A binder for this site on Csm2, a subunit of a bacterial CRISPR interference complex, faced a mixed chemical problem. The helices there presented leucine, isoleucine, methionine and phenylalanine among glutamates, lysines and amides. Covering the oily groups meant also taking water away from their polar neighbours, which is costly unless those neighbours find new partners.

The target sequence was: MTGNALSLNKQANELGQYFAQGGERDRLSSSQIRNVLDKLQRMKSFDLTKLQLLRPLLAYAAGRHGGKVKELQKISDQAIQMVQNDQHFVNFKNFFEAIVAYHRYHGGK

The starting binder, a nanobody, was: QVQLQESGGGLVQAGGSLRLSCAASGRTGNIFNMGWYRQAPGKERELVATIRLERIAIYADSVRGRFTIARDNAKNTVYLQMNSLNPEDTAVYYCNADALSLADFTFPSYWGQGTQVTVSS

Predicted starting complex, target first:
Amino acid sequence: MTGNALSLNKQANELGQYFAQGGERDRLSSSQIRNVLDKLQRMKSFDLTKLQLLRPLLAYAAGRHGGKVKELQKISDQAIQMVQNDQHFVNFKNFFEAIVAYHRYHGGK
Amino acid sequence: QVQLQESGGGLVQAGGSLRLSCAASGRTGNIFNMGWYRQAPGKERELVATIRLERIAIYADSVRGRFTIARDNAKNTVYLQMNSLNPEDTAVYYCNADALSLADFTFPSYWGQGTQVTVSS
């Protein structure tokens, strides 16, 4: 509970900081993750088929943009493969949203 | 469970270099990040560096530019290259791995037994 919240914040903060670092060509931009975030936010509950369809969308974005989009894709794909129920899905969604929030906190655009 | 084994510690003169290694074994498939912490006598354990995937590295300010963390995911091994060592780097260095658990969204931590690094003036 308190320890779990701190662990999520620590992981998401470190990732957000990393993704906001670098020059314009290297850093993750807010537009590069918005499409995936929008699709994820529209999912009201765990749906295995819809969740599995996010994986090729992430891979496509990583292939087109490269750089840190590919790293975000790898982290997200690892987590998606672990989602088996509604509680896992809520936790994954919260994790992804926290990464996006800390990305903007650390100056990502 | 994850078991971590450090190696590469020892005695080195100031200005010298050491390379630490840590191999993970056991249930390694859900390891999210690996890293190094250190603890000097009378001080609290502090982060030195952590890495996710092969390139997502974060460093403590005190080691930035001198230490480099690297990870070989195929071998489940993390390395710490320590250059320009000074006596203040003297500590026990602990390997760490955090796993990802979606059940309660925790990152359970695993620790090695530590390896001593001593930097003489």

Residues were numbered sequentially along each chain, with no antibody numbering scheme. All structures and shifts in binding were computed, not measured. Each mutant was made from, and compared with, the best design so far, called the parent sequence.

The first change, F32I, replaced a CDR1 phenylalanine that lay against target Gln11, Leu15 and Ile75. Its predicted effect on binding was strongly negative. The mutant could not be placed reliably on the target, so its contacts were unknown. Isoleucine is also hydrophobic, which suggested that the ring's reach or flat shape mattered.

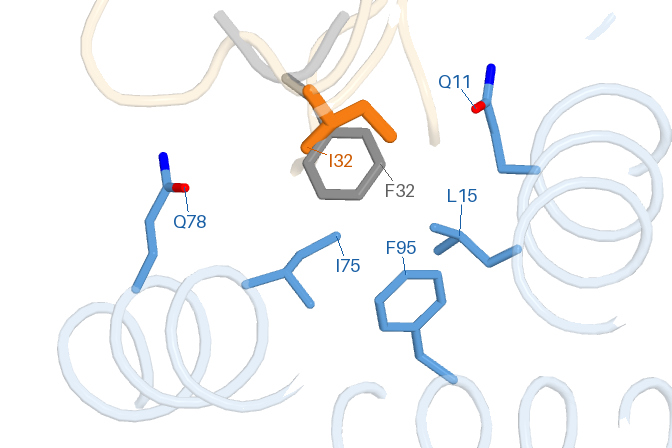
F32I, with the old side chain in gray, the new one in orange, and target Gln11, Leu15, Ile75, Gln78 and Phe95 in blue. Only one of the repeated predictions is pictured each time, with dashes for its possible hydrogen bonds; a bond that most other predictions lack is treated as absent in the text.

D98T altered a CDR3 aspartate that only grazed target Lys10 and Gln11. With it, the binder was expected to bind far less avidly. No dependable pose emerged, and such light contacts did not explain the loss. Threonine branches close to the backbone and may have disturbed the loop.

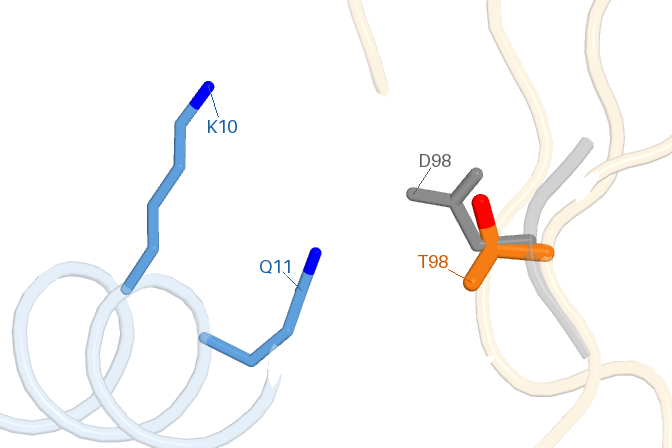
D98T beside target Lys10 and Gln11.

F107Y added a hydroxyl to a CDR3 ring that rested on target Ser7, Leu8, Gln11 and Phe95. Compared with the parent sequence, the mutant showed a large loss of predicted affinity. Its placement was uncertain, but the hydroxyl may have lacked room or a hydrogen-bond partner.

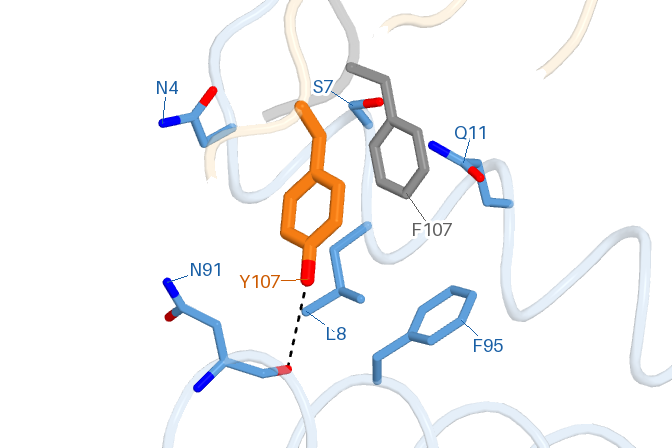
F107Y among target residues including Ser7, Leu8, Gln11 and Phe95.

N30S/R55Y/I56F spanned two loops. In CDR1, Asn30 had brushed target Met82; in CDR2, Arg55 had formed a salt bridge with target Glu71, and Ile56 had met target Leu15, Tyr18, Glu71 and Ile75. The computed effect on binding was strongly negative. No convincing complex resulted. Two new rings may have crowded CDR2, although no single change could be blamed.

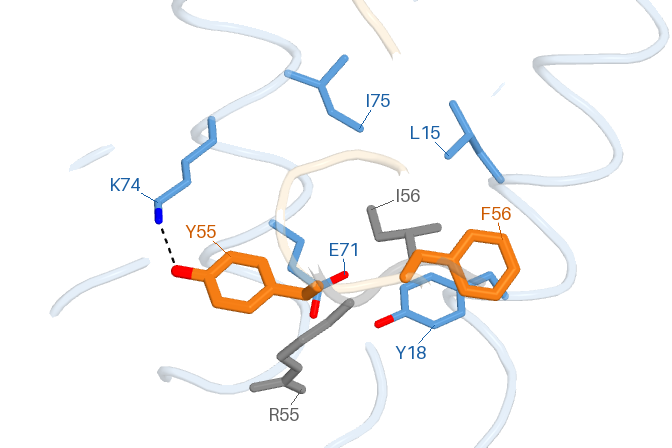
I56F and R55Y with target Leu15, Tyr18, Glu71, Lys74 and Ile75.

L53K replaced a CDR2 leucine that leaned on target Lys74 and Ile75. With this change, the binder was predicted to hold the target much less tightly. Its position was unresolved. Losing leucine's hydrophobic fit was a plausible cause, perhaps compounded by a positive charge next to the target's lysine.

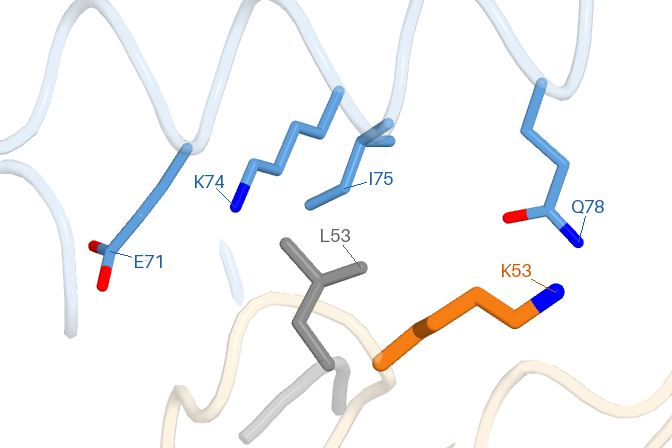
L53K laid onto the parent's pose, near target Glu71, Lys74, Ile75 and Gln78.

I31L/R55E/L100Y altered all three loops. Binder Ile31 had no persistent partner, Arg55 had paired with target Glu71, and Leu100 had touched target Met82. Relative to the parent sequence, modelled affinity fell steeply. There was no trustworthy pose to inspect. Repulsion between glutamates and the bulk of tyrosine were both possible causes, which this mutant could not separate.

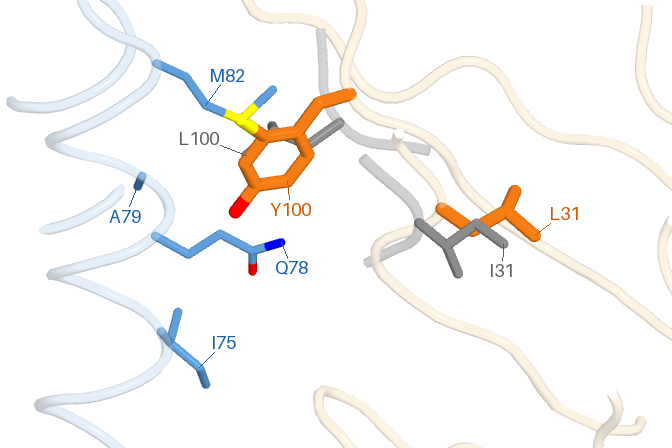
L100Y and I31L with target Ile75, Gln78, Ala79 and Met82.

R52I/D104P replaced two charged residues. Arg52 in CDR2 had hydrogen-bonded to target Gln11, lain along Glu14 and Leu15, and formed a salt bridge with Glu14, while sitting near the like charge of target Lys10. Asp104 in CDR3 had skimmed target Asn4 and Asn91. The pair's predicted effect on binding was sharply negative. No reliable arrangement was found. Isoleucine could not supply arginine's polar bonds and proline restricts the backbone, so either might have been responsible.

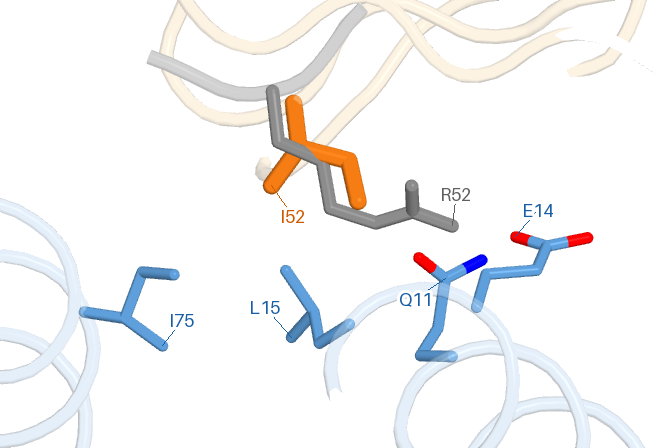
R52I with target Gln11, Glu14, Leu15 and Ile75.

In F32Y/L53V/L102F, the old Phe32 had contacted target Gln11, Leu15 and Ile75, Leu53 had contacted target Lys74 and Ile75, and Leu102 in CDR3 had contacted target Met82 and His88. With these changes, the binder was expected to bind far more weakly. The new contacts could not be established. All three side chains stayed largely nonpolar, hinting that shape mattered somewhere among them.

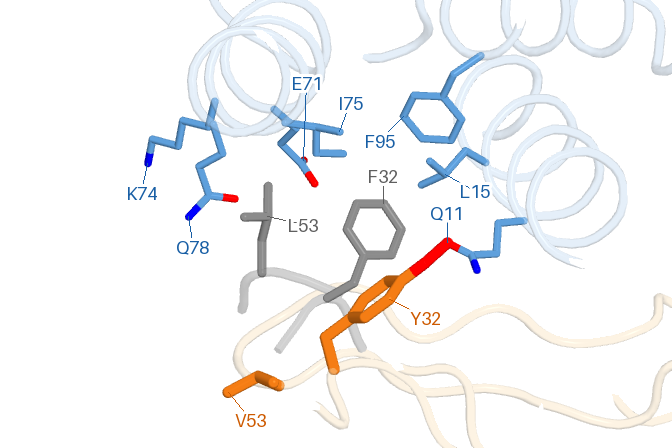
F32Y and L53V with target residues including Gln11, Leu15, Lys74 and Ile75.

D98N/T106K lay within CDR3, where Asp98 had lightly touched target Lys10 and Gln11, and Thr106 had rested on target Asn4. Compared with the parent sequence, the mutant showed essentially no change in predicted affinity, and it was not kept. Asn98 met target Leu6, while Lys106 only grazed target Asn4. Unless the changes offset each other, the charge at position 98 seemed dispensable, and asparagine may have preserved a shape that threonine had not.

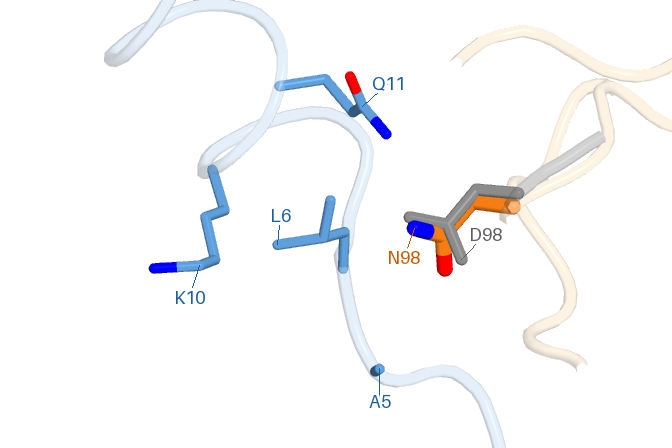
D98N with target Ala5, Leu6, Lys10 and Gln11.

I56L/F107N changed the CDR2 isoleucine that met target Leu15, Tyr18, Glu71 and Ile75, and the CDR3 ring that met target Ser7, Leu8, Gln11 and Phe95. The modelled effect on binding was strongly negative. The mutant found no well-defined position. Trading a ring for a small amide could have removed much packing, but the leucine's share was unknown.

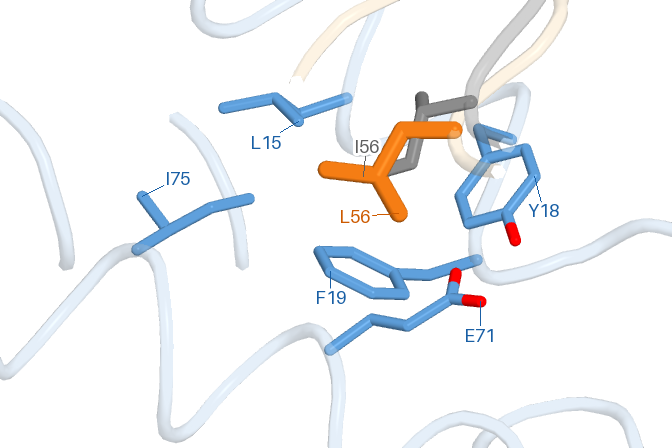
I56L with target Leu15, Tyr18, Phe19, Glu71 and Ile75.

L53V, on its own, shortened the CDR2 side chain lying against target Lys74 and Ile75. With it, the binder was predicted to bind much less avidly. No credible pose was obtained. Since lysine had also fared badly, this position appeared to need both leucine's reach and its nonpolar tip. This change alone could have accounted for the result with F32Y/L53V/L102F.

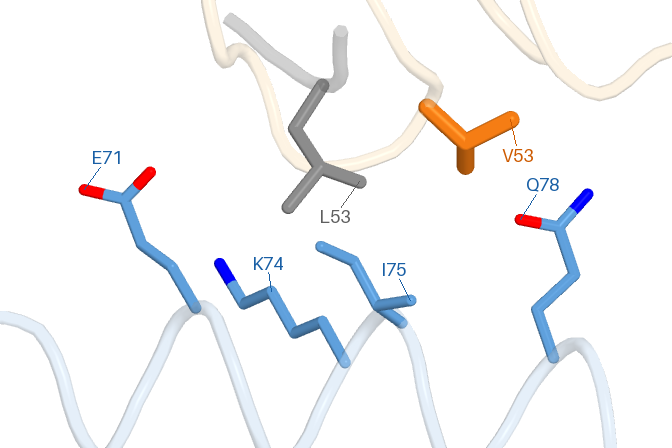
L53V beside target Glu71, Lys74, Ile75 and Gln78.

A57L/D104E enlarged two residues with only glancing contacts, Ala57 in CDR2 with target Tyr18 and Asp104 in CDR3 with target Asn4 and Asn91. Against the parent sequence, the mutant showed a large loss of computed affinity. Its pose was uncertain, and the old contacts offered no clear explanation.

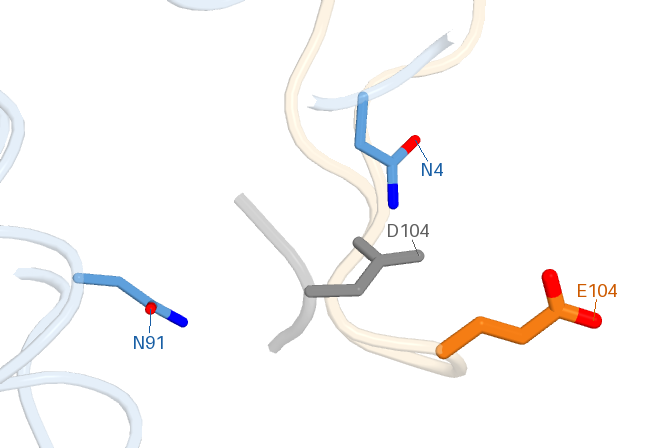
D104E laid onto the parent's pose, near target Asn4 and Asn91.

I31L/F105Y/T106A combined changes in CDR1 and CDR3. Ile31 had made no lasting contact, Phe105 had lain against target Leu8, Asn91 and Phe92, and Thr106 against target Asn4. The predicted effect on binding was positive, and this mutant became the parent sequence. Leu31 made a backbone hydrogen bond to target Gln78, Tyr105 met target Ala5, Leu8, Asn91 and Asn94, and Ala106 met target Gly3 and Asn4. Binder Leu102 also reached target Phe92. Tyrosine may have suited the amide-rich surroundings, and alanine may have let the loop settle closer, but the credit belonged to the set.

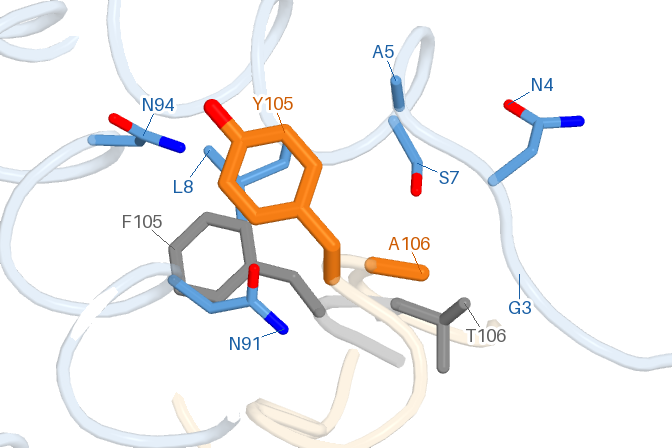
F105Y and T106A with target residues including Asn4, Ala5, Leu8, Asn91 and Asn94.

G29S/S109G changed a residue in CDR1 and another in CDR3, neither in steady contact with the target. With these changes, the binder was expected to bind more avidly, and both were carried forward. Ser29 still had no regular partner, and Gly109 only brushed target Gly3, Asn4 and Ala5. Elsewhere, binder Ile58 traded target Glu14 for Gln17 and Tyr18, binder Leu100 traded target Ala79 for Gln78, and binder Leu31 lost its hydrogen bond. These exchanges did not clearly explain the gain, though altered loop flexibility might have contributed.

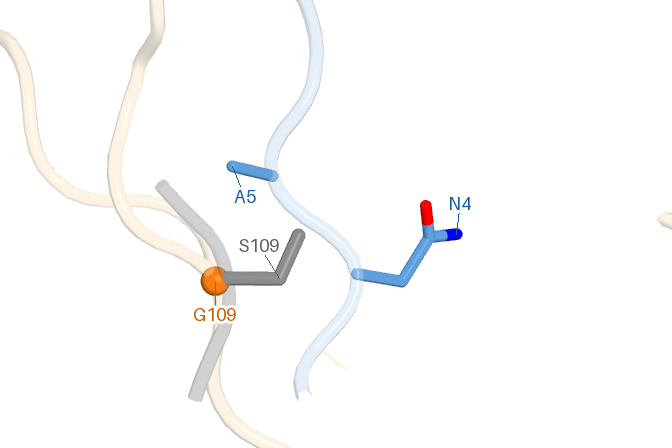
S109G near target Asn4 and Ala5.

Y105L/G109L put two leucines into CDR3. In the new parent sequence, Tyr105 lay against target Leu8, their backbones joined by a hydrogen bond, while Gly109 skimmed target Gly3, Asn4 and Ala5. By comparison, the mutant showed a severe loss of predicted affinity. It could not be positioned with confidence. Either the missing ring or added bulk in place of glycine might have upset the loop.

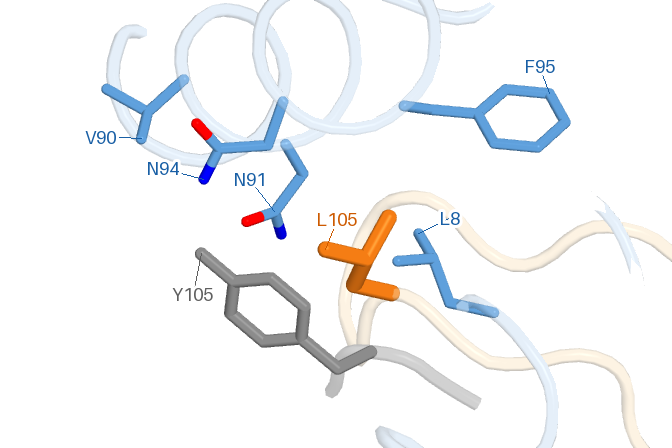
Y105L with target Leu8, Val90, Asn91, Asn94 and Phe95.

R55T replaced the CDR2 arginine that formed a salt bridge with target Glu71. Its computed effect on binding was positive, and it joined the parent sequence. Thr55 hydrogen-bonded to the same glutamate. Binder Ile58 returned from target Gln17 to Glu14, while binder Leu100 and Ala106 picked up target Ala79 and Asn4, respectively. Salt bridges can contribute little when water competes for both charges, and a short hydroxyl side chain may have satisfied the glutamate with less loss of freedom. Tyrosine and glutamate had been tried here only alongside other changes, so they offered no clean comparison.

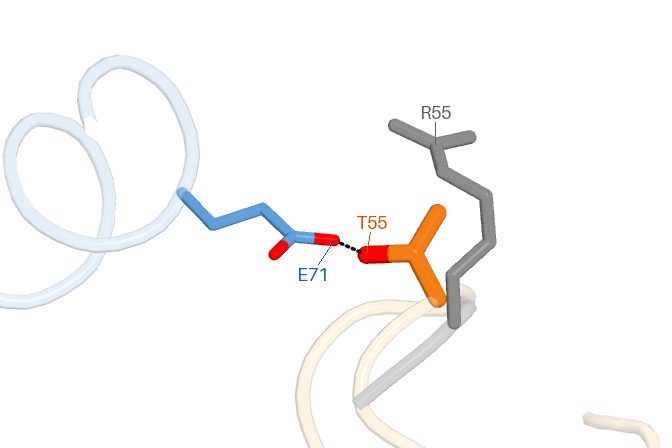
R55T beside target Glu71.

L100V trimmed a CDR3 leucine that lay across target Gln78, Ala79 and Met82. With it, the binder was predicted to bind far less avidly. Val100 kept target Gln78 and Met82 but lost Ala79. Binder Leu31 and Phe32 gained contacts with target Gln78, and binder Ile56 with target Ile75, evidently without compensating. Valine was probably too short to fill the same space.

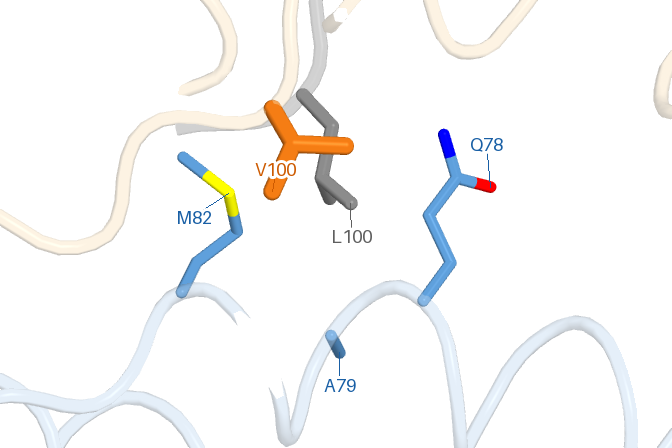
L100V with target Gln78, Ala79 and Met82.

A106L enlarged the CDR3 alanine resting on target Asn4. Compared with the parent sequence, the mutant showed a loss of modelled affinity. Leu106 met target Gly3 instead, and binder Ser101 and Ala103 made backbone hydrogen bonds to target Asn4. Binder Leu100 moved from target Gln78 to Phe95, binder Phe32 lost target Leu15, and binder Asp98 lost a hydrogen bond to target Gln11. Leucine's branched bulk may have forced this rearrangement. Size alone seemed an incomplete explanation, since flexible lysine had been tolerated alongside D98N.

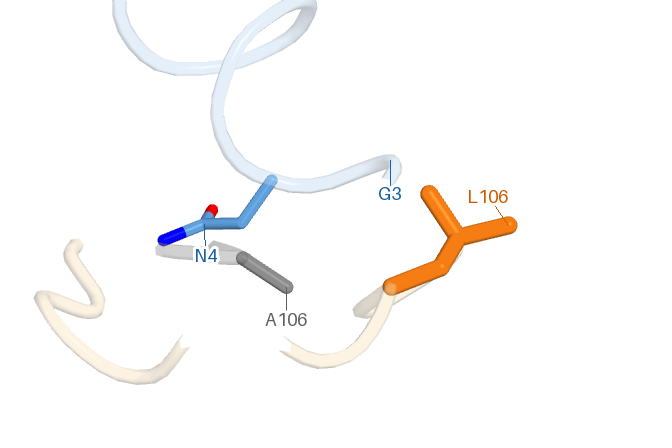
A106L near target Gly3 and Asn4, with the old binder laid onto the new pose.

F107N replaced the CDR3 phenylalanine that now lay against target Gln11 and Phe95 and made a backbone hydrogen bond to target Ser7. Its predicted effect on binding was strongly negative. Asn107 held no stable contact, and the binder shifted. Binder Leu53 lost target Glu71 and binder Ala106 lost target Asn4, although binder Leu100 gained target Phe95. Together with F107Y, this suggested that a plain nonpolar ring anchored the loop.

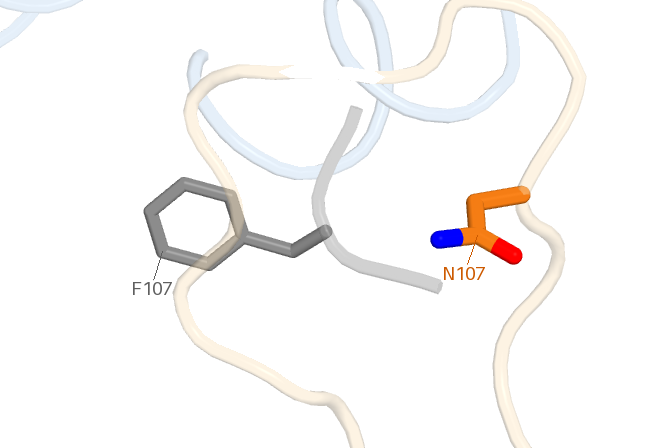
F107N, with the old binder laid onto the new pose and no target residue near enough to draw.

The best design was therefore the one obtained with R55T, carrying G29S/I31L/R55T/F105Y/T106A/S109G in all. It was predicted to bind far better than the starting nanobody, and its interface was modelled with confidence.

Its sequence was: QVQLQESGGGLVQAGGSLRLSCAASGRTSNLFNMGWYRQAPGKERELVATIRLETIAIYADSVRGRFTIARDNAKNTVYLQMNSLNPEDTAVYYCNADALSLADYAFPGYWGQGTQVTVSS

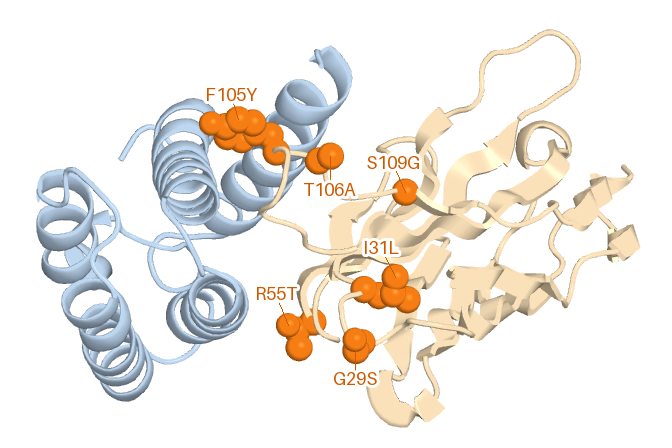
The whole final complex, with the target in pale blue, the binder in pale orange and the side chains that differ from the start as orange spheres.

For this target, the predictions favored closely fitted hydrophobic side chains from all three loops. The best-supported were binder Phe32 against target Gln11, Leu15, Ile75 and Phe95; binder Phe107 against target Gln11 and Phe95; binder Leu53 against target Glu71, Lys74 and Ile75; and binder Leu100 against target Gln78, Ala79 and Met82. Binder Ile56, Ile58 and Leu102 extended that surface, though none was changed alone.

Around this packing, the favored design supplied polar partners. Binder Asn33, Arg52 and Asp98 hydrogen-bonded to target Gln11, binder Arg52 paired with target Glu14, and the binder's framework Tyr37 bonded to target Lys10. Opposite target Glu71, a small neutral threonine at position 55 was preferred to arginine. The binder's Tyr105 and compact Ala106 and Gly109 suited the end of the site near target Asn4, though each arrived with other changes.

The predictions argued against shortening binder Leu53 or Leu100 to valine, putting lysine at 53, replacing either anchoring phenylalanine, or placing threonine at 98 or leucine at 106. They favored keeping the hydrophobic anchors at their exact size and shape, and seeking gains in the loop residues around them.